# Editing a minibinder against an RsmD-family RNA methyltransferase

The target is an RNA methyltransferase of the RsmD family, from Bacillota.

Target sequence: MRIIAGEMRGRQLKAVEGTLTRPTSDKVKGAIFNVLGDKVLDARVLDLFAGTGNLAIEALSRGSREAVLVEKSLNAHKVICENLEKVGVSPKAKLLLMDAFKYINRYPAEVFDLIFLDPPYHKELVSKAILTFKEHSYLAPFGVIVAETAKDEELNGDIFPFEIRKTGEYGDTKVWYLQRMDV

Starting binder: QDEDEDEEEREERIEELRERLEELLEEKDDPELAEELMEYFDLAARIFKRNDVDQLVSFLEYVMEELQQ

Backbone model:
């Protein structure tokens, strides 16, 4: 994996898994940030299932103001630490070793301009996170939720006040872009 | 201006958290786990030492939950 654009472009990121079967994240990441465009500038970012930090670090490289990365796996947490240090963005990042929903309960008053949801597939964690966000004002009025699922997953129709503004499919991955309707 | 004083306070807090981690790990008779977790704490502390302590508190809470197994 590598940073595609911004101040840190071309720098390499370590992966958590050592397998060769990982889907191409650079292609999907490129598409995501093309859709986001200028929304990354000066943004406060949440990466709620951070993995390697791939999405949050790209946002920081492209001019986001700060990012909160939440990851419950110790192995993944260590990789994120190494990536943040290697890239030089650690002053703008806050990394927490905890469960995603424990984070939301601990910090119920947070507000973010960009929220990345890339949880394990087929566990309804995207829908659960969106339902939790509607109980809190986590998404800023003009903010965007970027969610990744398997292409055969669905989001249910109970996502009000969020609406799906765009989707994209890339191999076995589907990306959903949600915004608030009630603003 | 007062950034140096704030960093000294954060480093003291980090050392307090480190000492607490050592105490928790001494209560377990598993030196390989203790060495691994102390290494991870020191890595995190080095990367985030001028940041707020929530990052290291979350690490301690993880360790406490793991040790309850």
């Amino acid at each position: 994996m590598r940073i595609i654009a911004g101040e840190m472009r071309g720098r390499q990121l370590k992966a958590v898994e050592g397998t060769l079967t990982r889907p191409t994240s650079d292609k999907v990441k490129g598409a995501i940030f093309n859709v986001l465009g200028d929304k990354v500038l000066d943004a406060r970012v949440l990466d709620l299932f951070a993995g390697t930090g791939n999405l949050a670090i790209e946002a920081l490289s492209r001019g986001s103001r700060e990012a909160v990365l939440v990851e419950k796996s110790l192995n993944a947490h260590k990789v994120i630490c190494e990536n943040l240090e290697k890239v030089g963005v650690s002053p703008k990042a806050k990394l927490l070793l905890m469960d995603a929903f424990k984070y939301i309960n601990r910090y119920p008053a947070e507000v973010f301009d960009l929220i990345f949801l890339d949880p394990p597939y087929h566990k309804e964690l995207v829908s659960k996170a969106i339902l939790t966000f509607k109980e809190h004002s986590y998404l800023a009025p003009f903010g965007v939720i970027v969610a990744e699922t398997a292409k055969d997953e669905e989001l249910n129709g109970d996502i009000f006040p969020f609406e799906i503004r765009k989707t994209g499919e890339y191999g076995d991955t589907k990306v959903w872009y949600l915004q608030r309707m009630d603003v | 201006q007062d950034e140096d004083e704030d960093e000294e306070e954060r480093e003291e807090r980090i050392e307090e958290l480190r000492e607490r981690l050592e105490e928790l790990l001494e209560e377990k008779d598993d030196p390989e786990l203790a060495e691994e977790l102390m290494e991870y704490f020191d890595l995190a502390a080095r990367i985030f030492k001028r940041n707020d302590v929530d990052q290291l508190v979350s690490f301690l809470e993880y360790v406490m939950e793991e040790l309850q197994q």

All structures and binding changes described here are computational predictions, not laboratory observations.

## Aspartate in place of Leu37 and Glu39

The mutant with aspartate at both of these positions in the binder's second helix is predicted to bind less strongly than the starting design, which is the first reference. Neither design docks reliably, so contacts offer no explanation. Aspartate is a poor helix former, which may matter. Both edits are dropped.

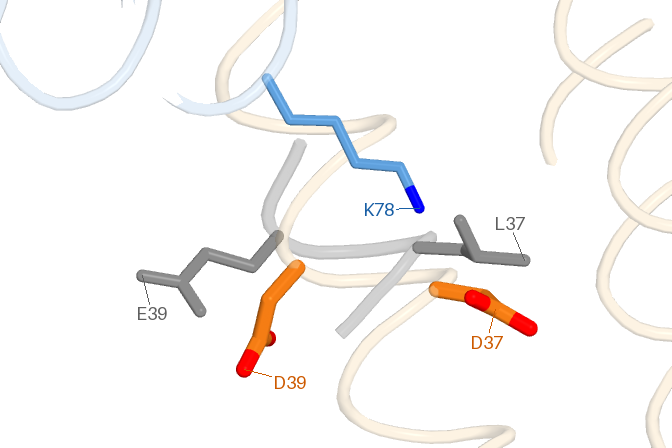
Aspartate at binder positions 37 and 39 near target Lys78, with the old binder laid onto the new pose, old side chains gray, new ones orange and target residues blue. Here and below, any dashes link polar atoms that lie close in one sampled model; a bond that most other predictions lack is treated as absent in the text.

## Isoleucine in place of Leu37

The predicted verdict on isoleucine in place of the binder's Leu37 is essentially unchanged binding. The side chain keeps its size and hydrophobic character, and the binder's placement stays uncertain. Leucine remains.

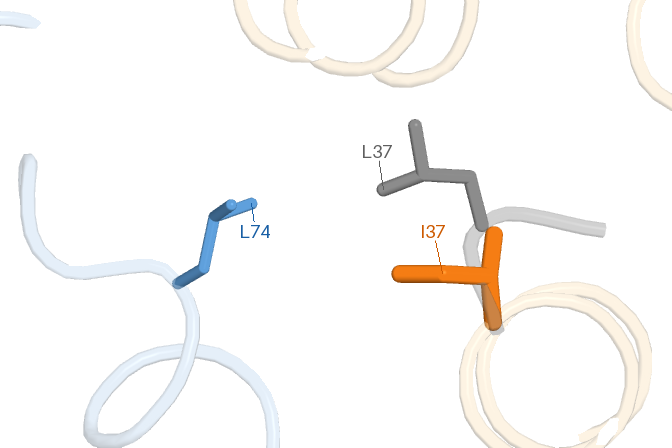
Isoleucine in place of binder Leu37, with target Leu74.

## Proline in place of Ser58

With proline in place of Ser58, in the binder's third helix, the modelled hold on the target stays about the same. Proline usually disrupts a helix, but with neither design clearly docked, this says little about tolerance. The edit is not kept.

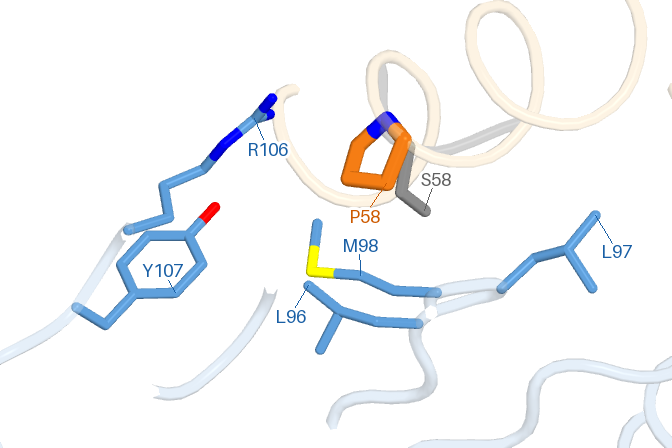
Proline in place of binder Ser58, with target Leu96, Leu97, Met98, Arg106 and Tyr107.

## Alanine in place of Ser58

With alanine in place of Ser58, the binder is expected to bind about as tightly as the reference. Trading the hydroxyl for a helix-friendly side chain does not settle the pose, and serine stays.

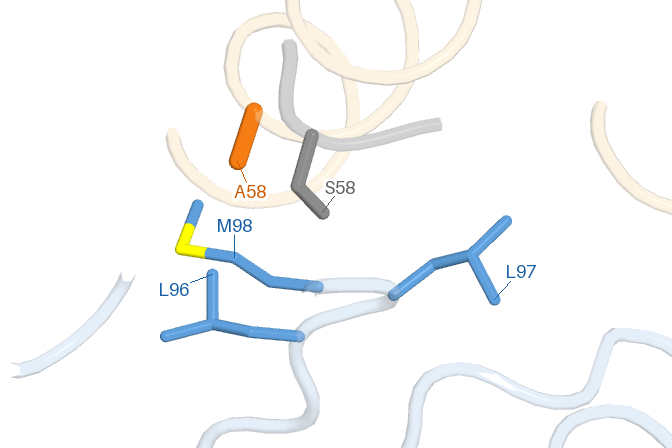
Alanine in place of binder Ser58, with target Leu96, Leu97 and Met98.

## Alanine in place of Leu37, lysine in place of Gln55

The computed effect of alanine at binder position 37 with lysine at 55 is detrimental. The pair removes hydrophobic bulk from the second helix and adds positive charge to the third. Either could be responsible, and there are no trustworthy contacts to consult. Both are discarded.

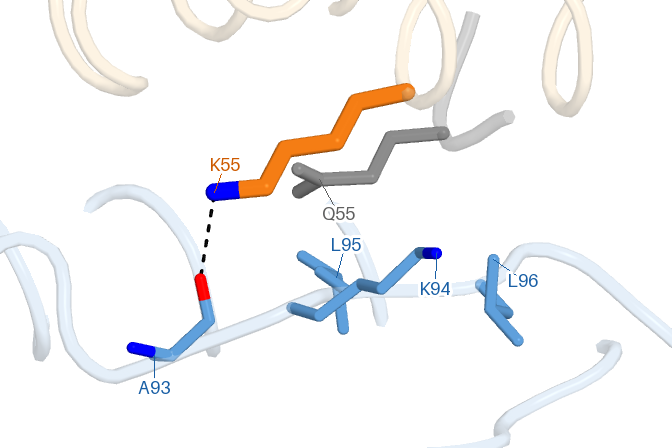
Lysine in place of binder Gln55, with target Ala93, Lys94, Leu95 and Leu96.

## Asparagine in place of Glu39

Asparagine in place of the binder's Glu39 is predicted to be neutral for binding. Removing this negative charge from the second helix leaves the docking unresolved, and the reference stands.

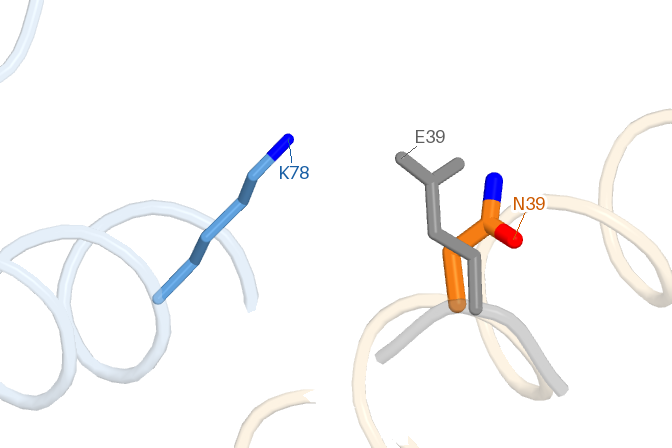
Asparagine in place of binder Glu39, with target Lys78.

## Methionine in place of Asp54, isoleucine in place of Ser58

The mutant with methionine at 54 and isoleucine at 58 is expected to bind about as strongly as the reference. Making the binder's third helix more hydrophobic here yields no dependable interface, and neither edit goes forward.

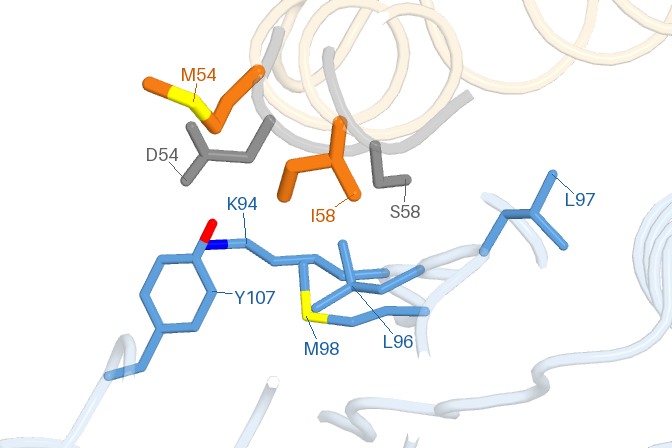
Methionine at binder position 54 and isoleucine at 58, with target Lys94, Leu96, Leu97, Met98 and Tyr107.

## Leucine in place of Arg50

The predicted verdict on leucine in place of Arg50 is little change in binding. The loop between the binder's second and third helices loses a positive charge, and the pose is still undefined. Arginine is retained.

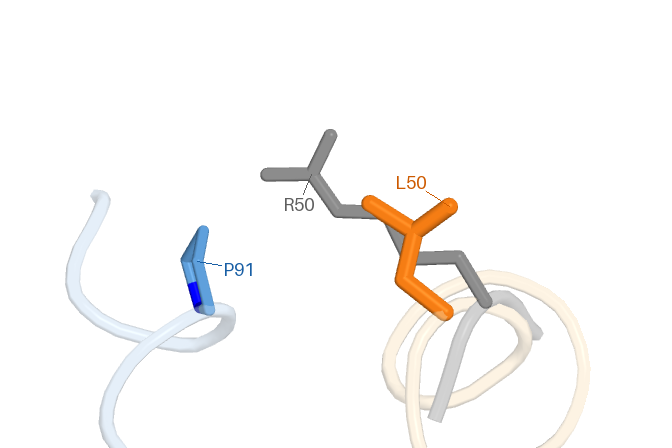
Leucine in place of binder Arg50, with target Pro91.

## Threonine in place of Ile47, arginine in place of Glu65

When the binder carries threonine at 47 and arginine at 65, its modelled hold on the target loosens. One edit makes the second helix more polar and the other reverses a charge on the third. Neither design has a reliable placement to explain the decline, and both edits are dropped.

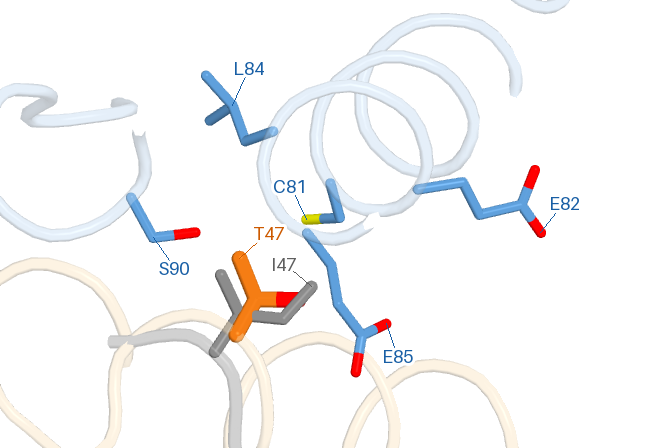
Threonine in place of binder Ile47, with target Cys81, Glu82, Leu84, Glu85 and Ser90.

## Valine in place of Phe59

With valine in place of Phe59, the binder is expected to bind far more tightly, and a credible docked complex appears. The valine, on the third helix, only grazes Leu97 on a target strand, so its own contact hardly explains the gain. The bulky phenyl ring may have obstructed the approach or altered how the binder's helices fit together. This mutant becomes the reference.

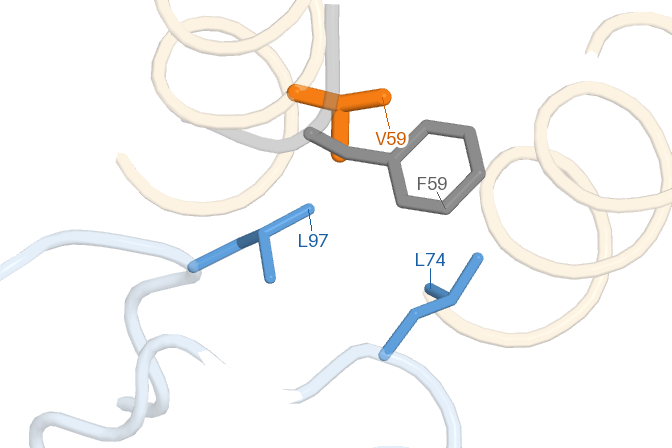
Valine in place of binder Phe59, with target Leu74 and Leu97.

## Glutamine in place of Asn51, threonine in place of Gln55

The computed effect of glutamine at binder position 51 with threonine at 55 is favorable. In the loop, Asn51 only brushes target Ala93, and the glutamine finds no lasting partner in this mutant. On the third helix, Gln55 rests against target Lys94 and Leu95, whereas threonine stays against Leu95 and hydrogen-bonds to its backbone.

A short hydroxyl-bearing side chain plausibly suits this exposed strand edge, though neither edit is tested alone. Both enter the reference.

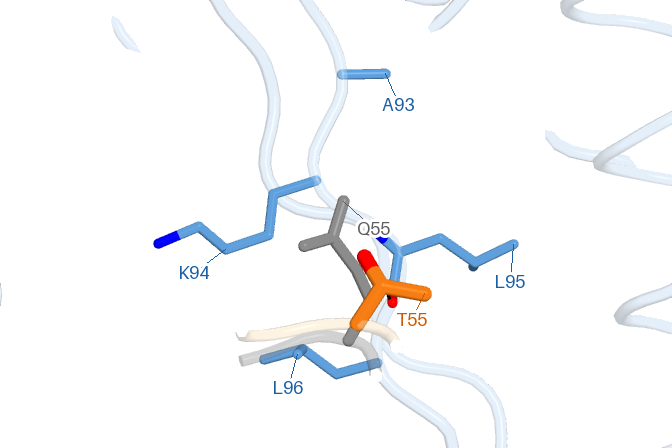
Threonine in place of binder Gln55, with target Ala93, Lys94, Leu95 and Leu96.

## Lysine in place of Glu36, alanine in place of Glu61

Lysine at binder position 36 with alanine at 61 is predicted to be highly detrimental to binding. In the reference, Glu36 on the second helix lies against target Leu74, and Glu61 on the third forms a salt bridge with target Arg106. The mutant no longer docks convincingly. Losing the bridge could be the cause, as could bringing positive charge near target Lys78. Both glutamates stay.

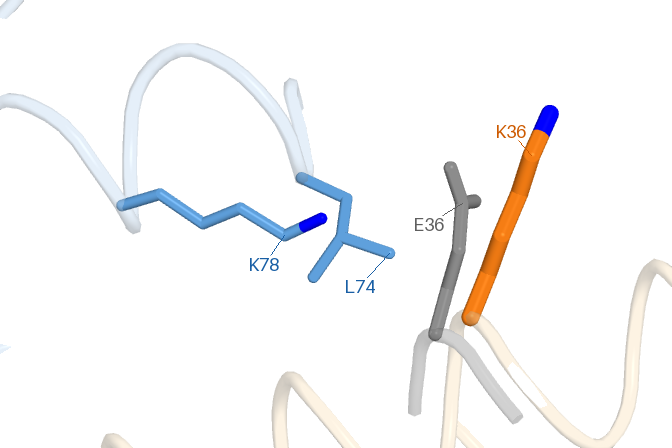
Lysine in place of binder Glu36, with target Leu74 and Lys78 and the mutant laid onto the earlier design's pose.

## Leucine in place of Ala44

The mutant with leucine in place of the binder's Ala44 is predicted to bind more strongly. Alanine makes no persistent contact from the second helix, while leucine reaches His77 on a target helix. Binder Tyr40 also gains contact with target Lys78 and hydrogen bonds to the backbone of His77 and Lys78.

In exchange, binder Leu43 and Ile47 lose contact with target Cys81, and binder Arg46 loses its salt bridge to target Glu85. The larger side chain seems to fill a gap and reseat the helix. This mutant is the new reference.

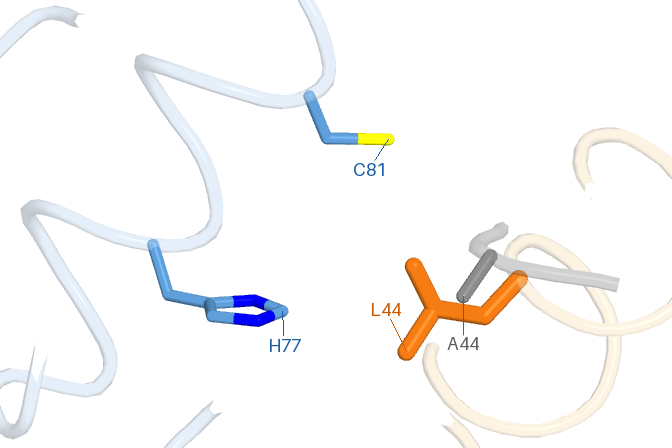
Leucine in place of binder Ala44, with target His77 and Cys81.

## Serine in place of Phe48

The predicted verdict on serine in place of the binder's Phe48 is greatly reduced binding. From the second helix, the phenyl ring nestles against target Ser90 and Leu95, while serine makes no sustained contact. A small polar group presumably leaves this patch uncovered. Phenylalanine stays.

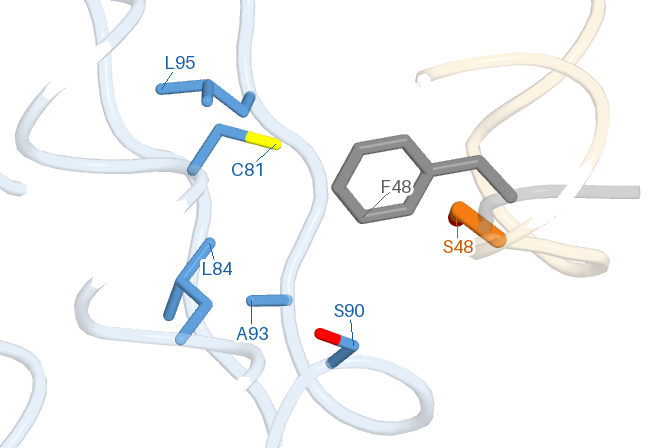
Serine in place of binder Phe48, with target Cys81, Leu84, Ser90, Ala93 and Leu95.

## Aspartate in place of Tyr40

With aspartate in place of the binder's Tyr40, the modelled hold loosens sharply. Tyrosine lies along target Leu74, His77, Lys78 and Cys81, hydrogen-bonding to His77 and to the backbone of His77 and Lys78. With aspartate, the pose becomes uncertain. A short, charged side chain apparently cannot replace the ring's surface and reach, even with a target lysine nearby. The edit is rejected.

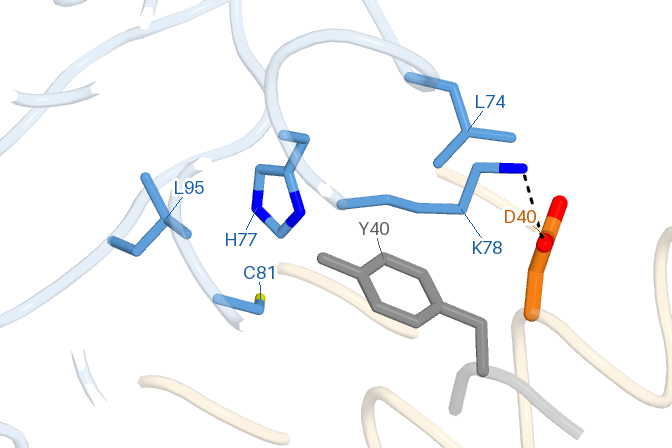
Aspartate in place of binder Tyr40, with target Leu74, His77, Lys78, Cys81 and Leu95.

## Glycine in place of Ile47

With glycine in place of Ile47, the binder is expected to bind far less tightly. Isoleucine leans on target Glu85, while glycine makes only glancing contact with target Ser90. Lost packing and a more flexible second helix may both contribute. The earlier decline with threonine here fits a need for hydrophobic bulk, though that mutant has another edit too. Isoleucine remains.

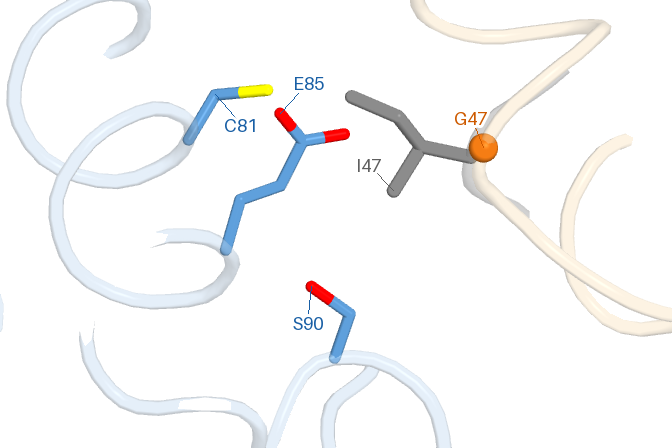
Glycine in place of binder Ile47, with target Cys81, Glu85 and Ser90.

## Aspartate in place of Glu65

The computed effect of aspartate in place of the binder's Glu65 is roughly neutral. Either acid forms a salt bridge from the third helix to target Lys102, suggesting that exact length matters little. Binder Asp54 and Thr55 lose their packing against target Lys94 and Leu95, respectively, without an evident penalty. The reference keeps glutamate.

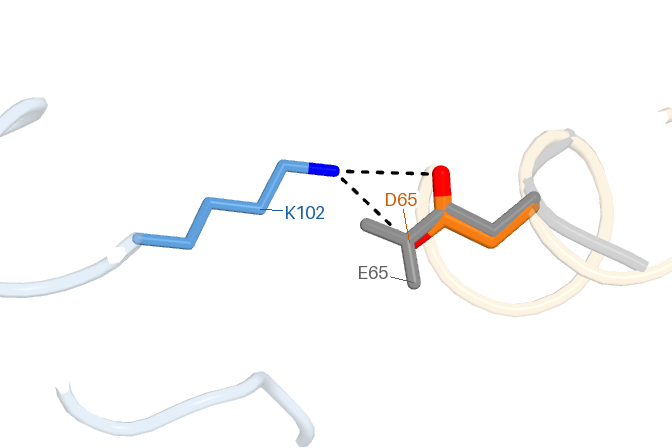
Aspartate in place of binder Glu65, with target Lys102.

## The best design and what the target favors

The best design has leucine in place of Ala44, glutamine in place of Asn51, threonine in place of Gln55 and valine in place of Phe59. It is predicted to bind far more strongly than the start, through a confidently modelled interface.

Final binder: QDEDEDEEEREERIEELRERLEELLEEKDDPELAEELMEYFDLLARIFKRQDVDTLVSVLEYVMEELQQ

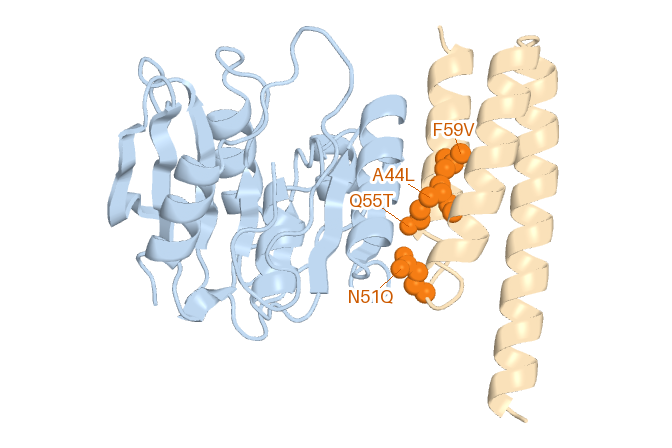
The whole final complex, with the target pale blue, the binder pale orange and side chains that differ from the start as orange spheres.

The predictions favor large aromatic and aliphatic side chains on the binder's second helix. Tyr40 lies against the target helix around His77, Leu44 meets His77 itself, Ile47 meets target Glu85, and Phe48 covers target Ser90 and Leu95. Binder Leu37 and Tyr62 add contact with target Leu74, though their contribution to this interface is untested.

Along the target strand, the model favors compact side chains and hydrogen bonds to the backbone. In the final complex, binder Gln51, Thr55 and Ser58 bond to target Ala93, Leu95 and Leu97, respectively, and valine is much preferred to phenylalanine at binder position 59.

Acidic binder residues match the surrounding positive charges: Glu36 pairs with target Lys78, Asp52 and Asp54 with Lys94, Glu61 with Arg106, and Glu65 with Lys102, where aspartate serves about as well.

The predictions argue against restoring the ring at binder position 59, putting small or polar residues at 40, 47 or 48, and giving up the acids at 36 and 61 together. Substitutions that look harmless before the binder has a defined pose should not be assumed harmless in this interface.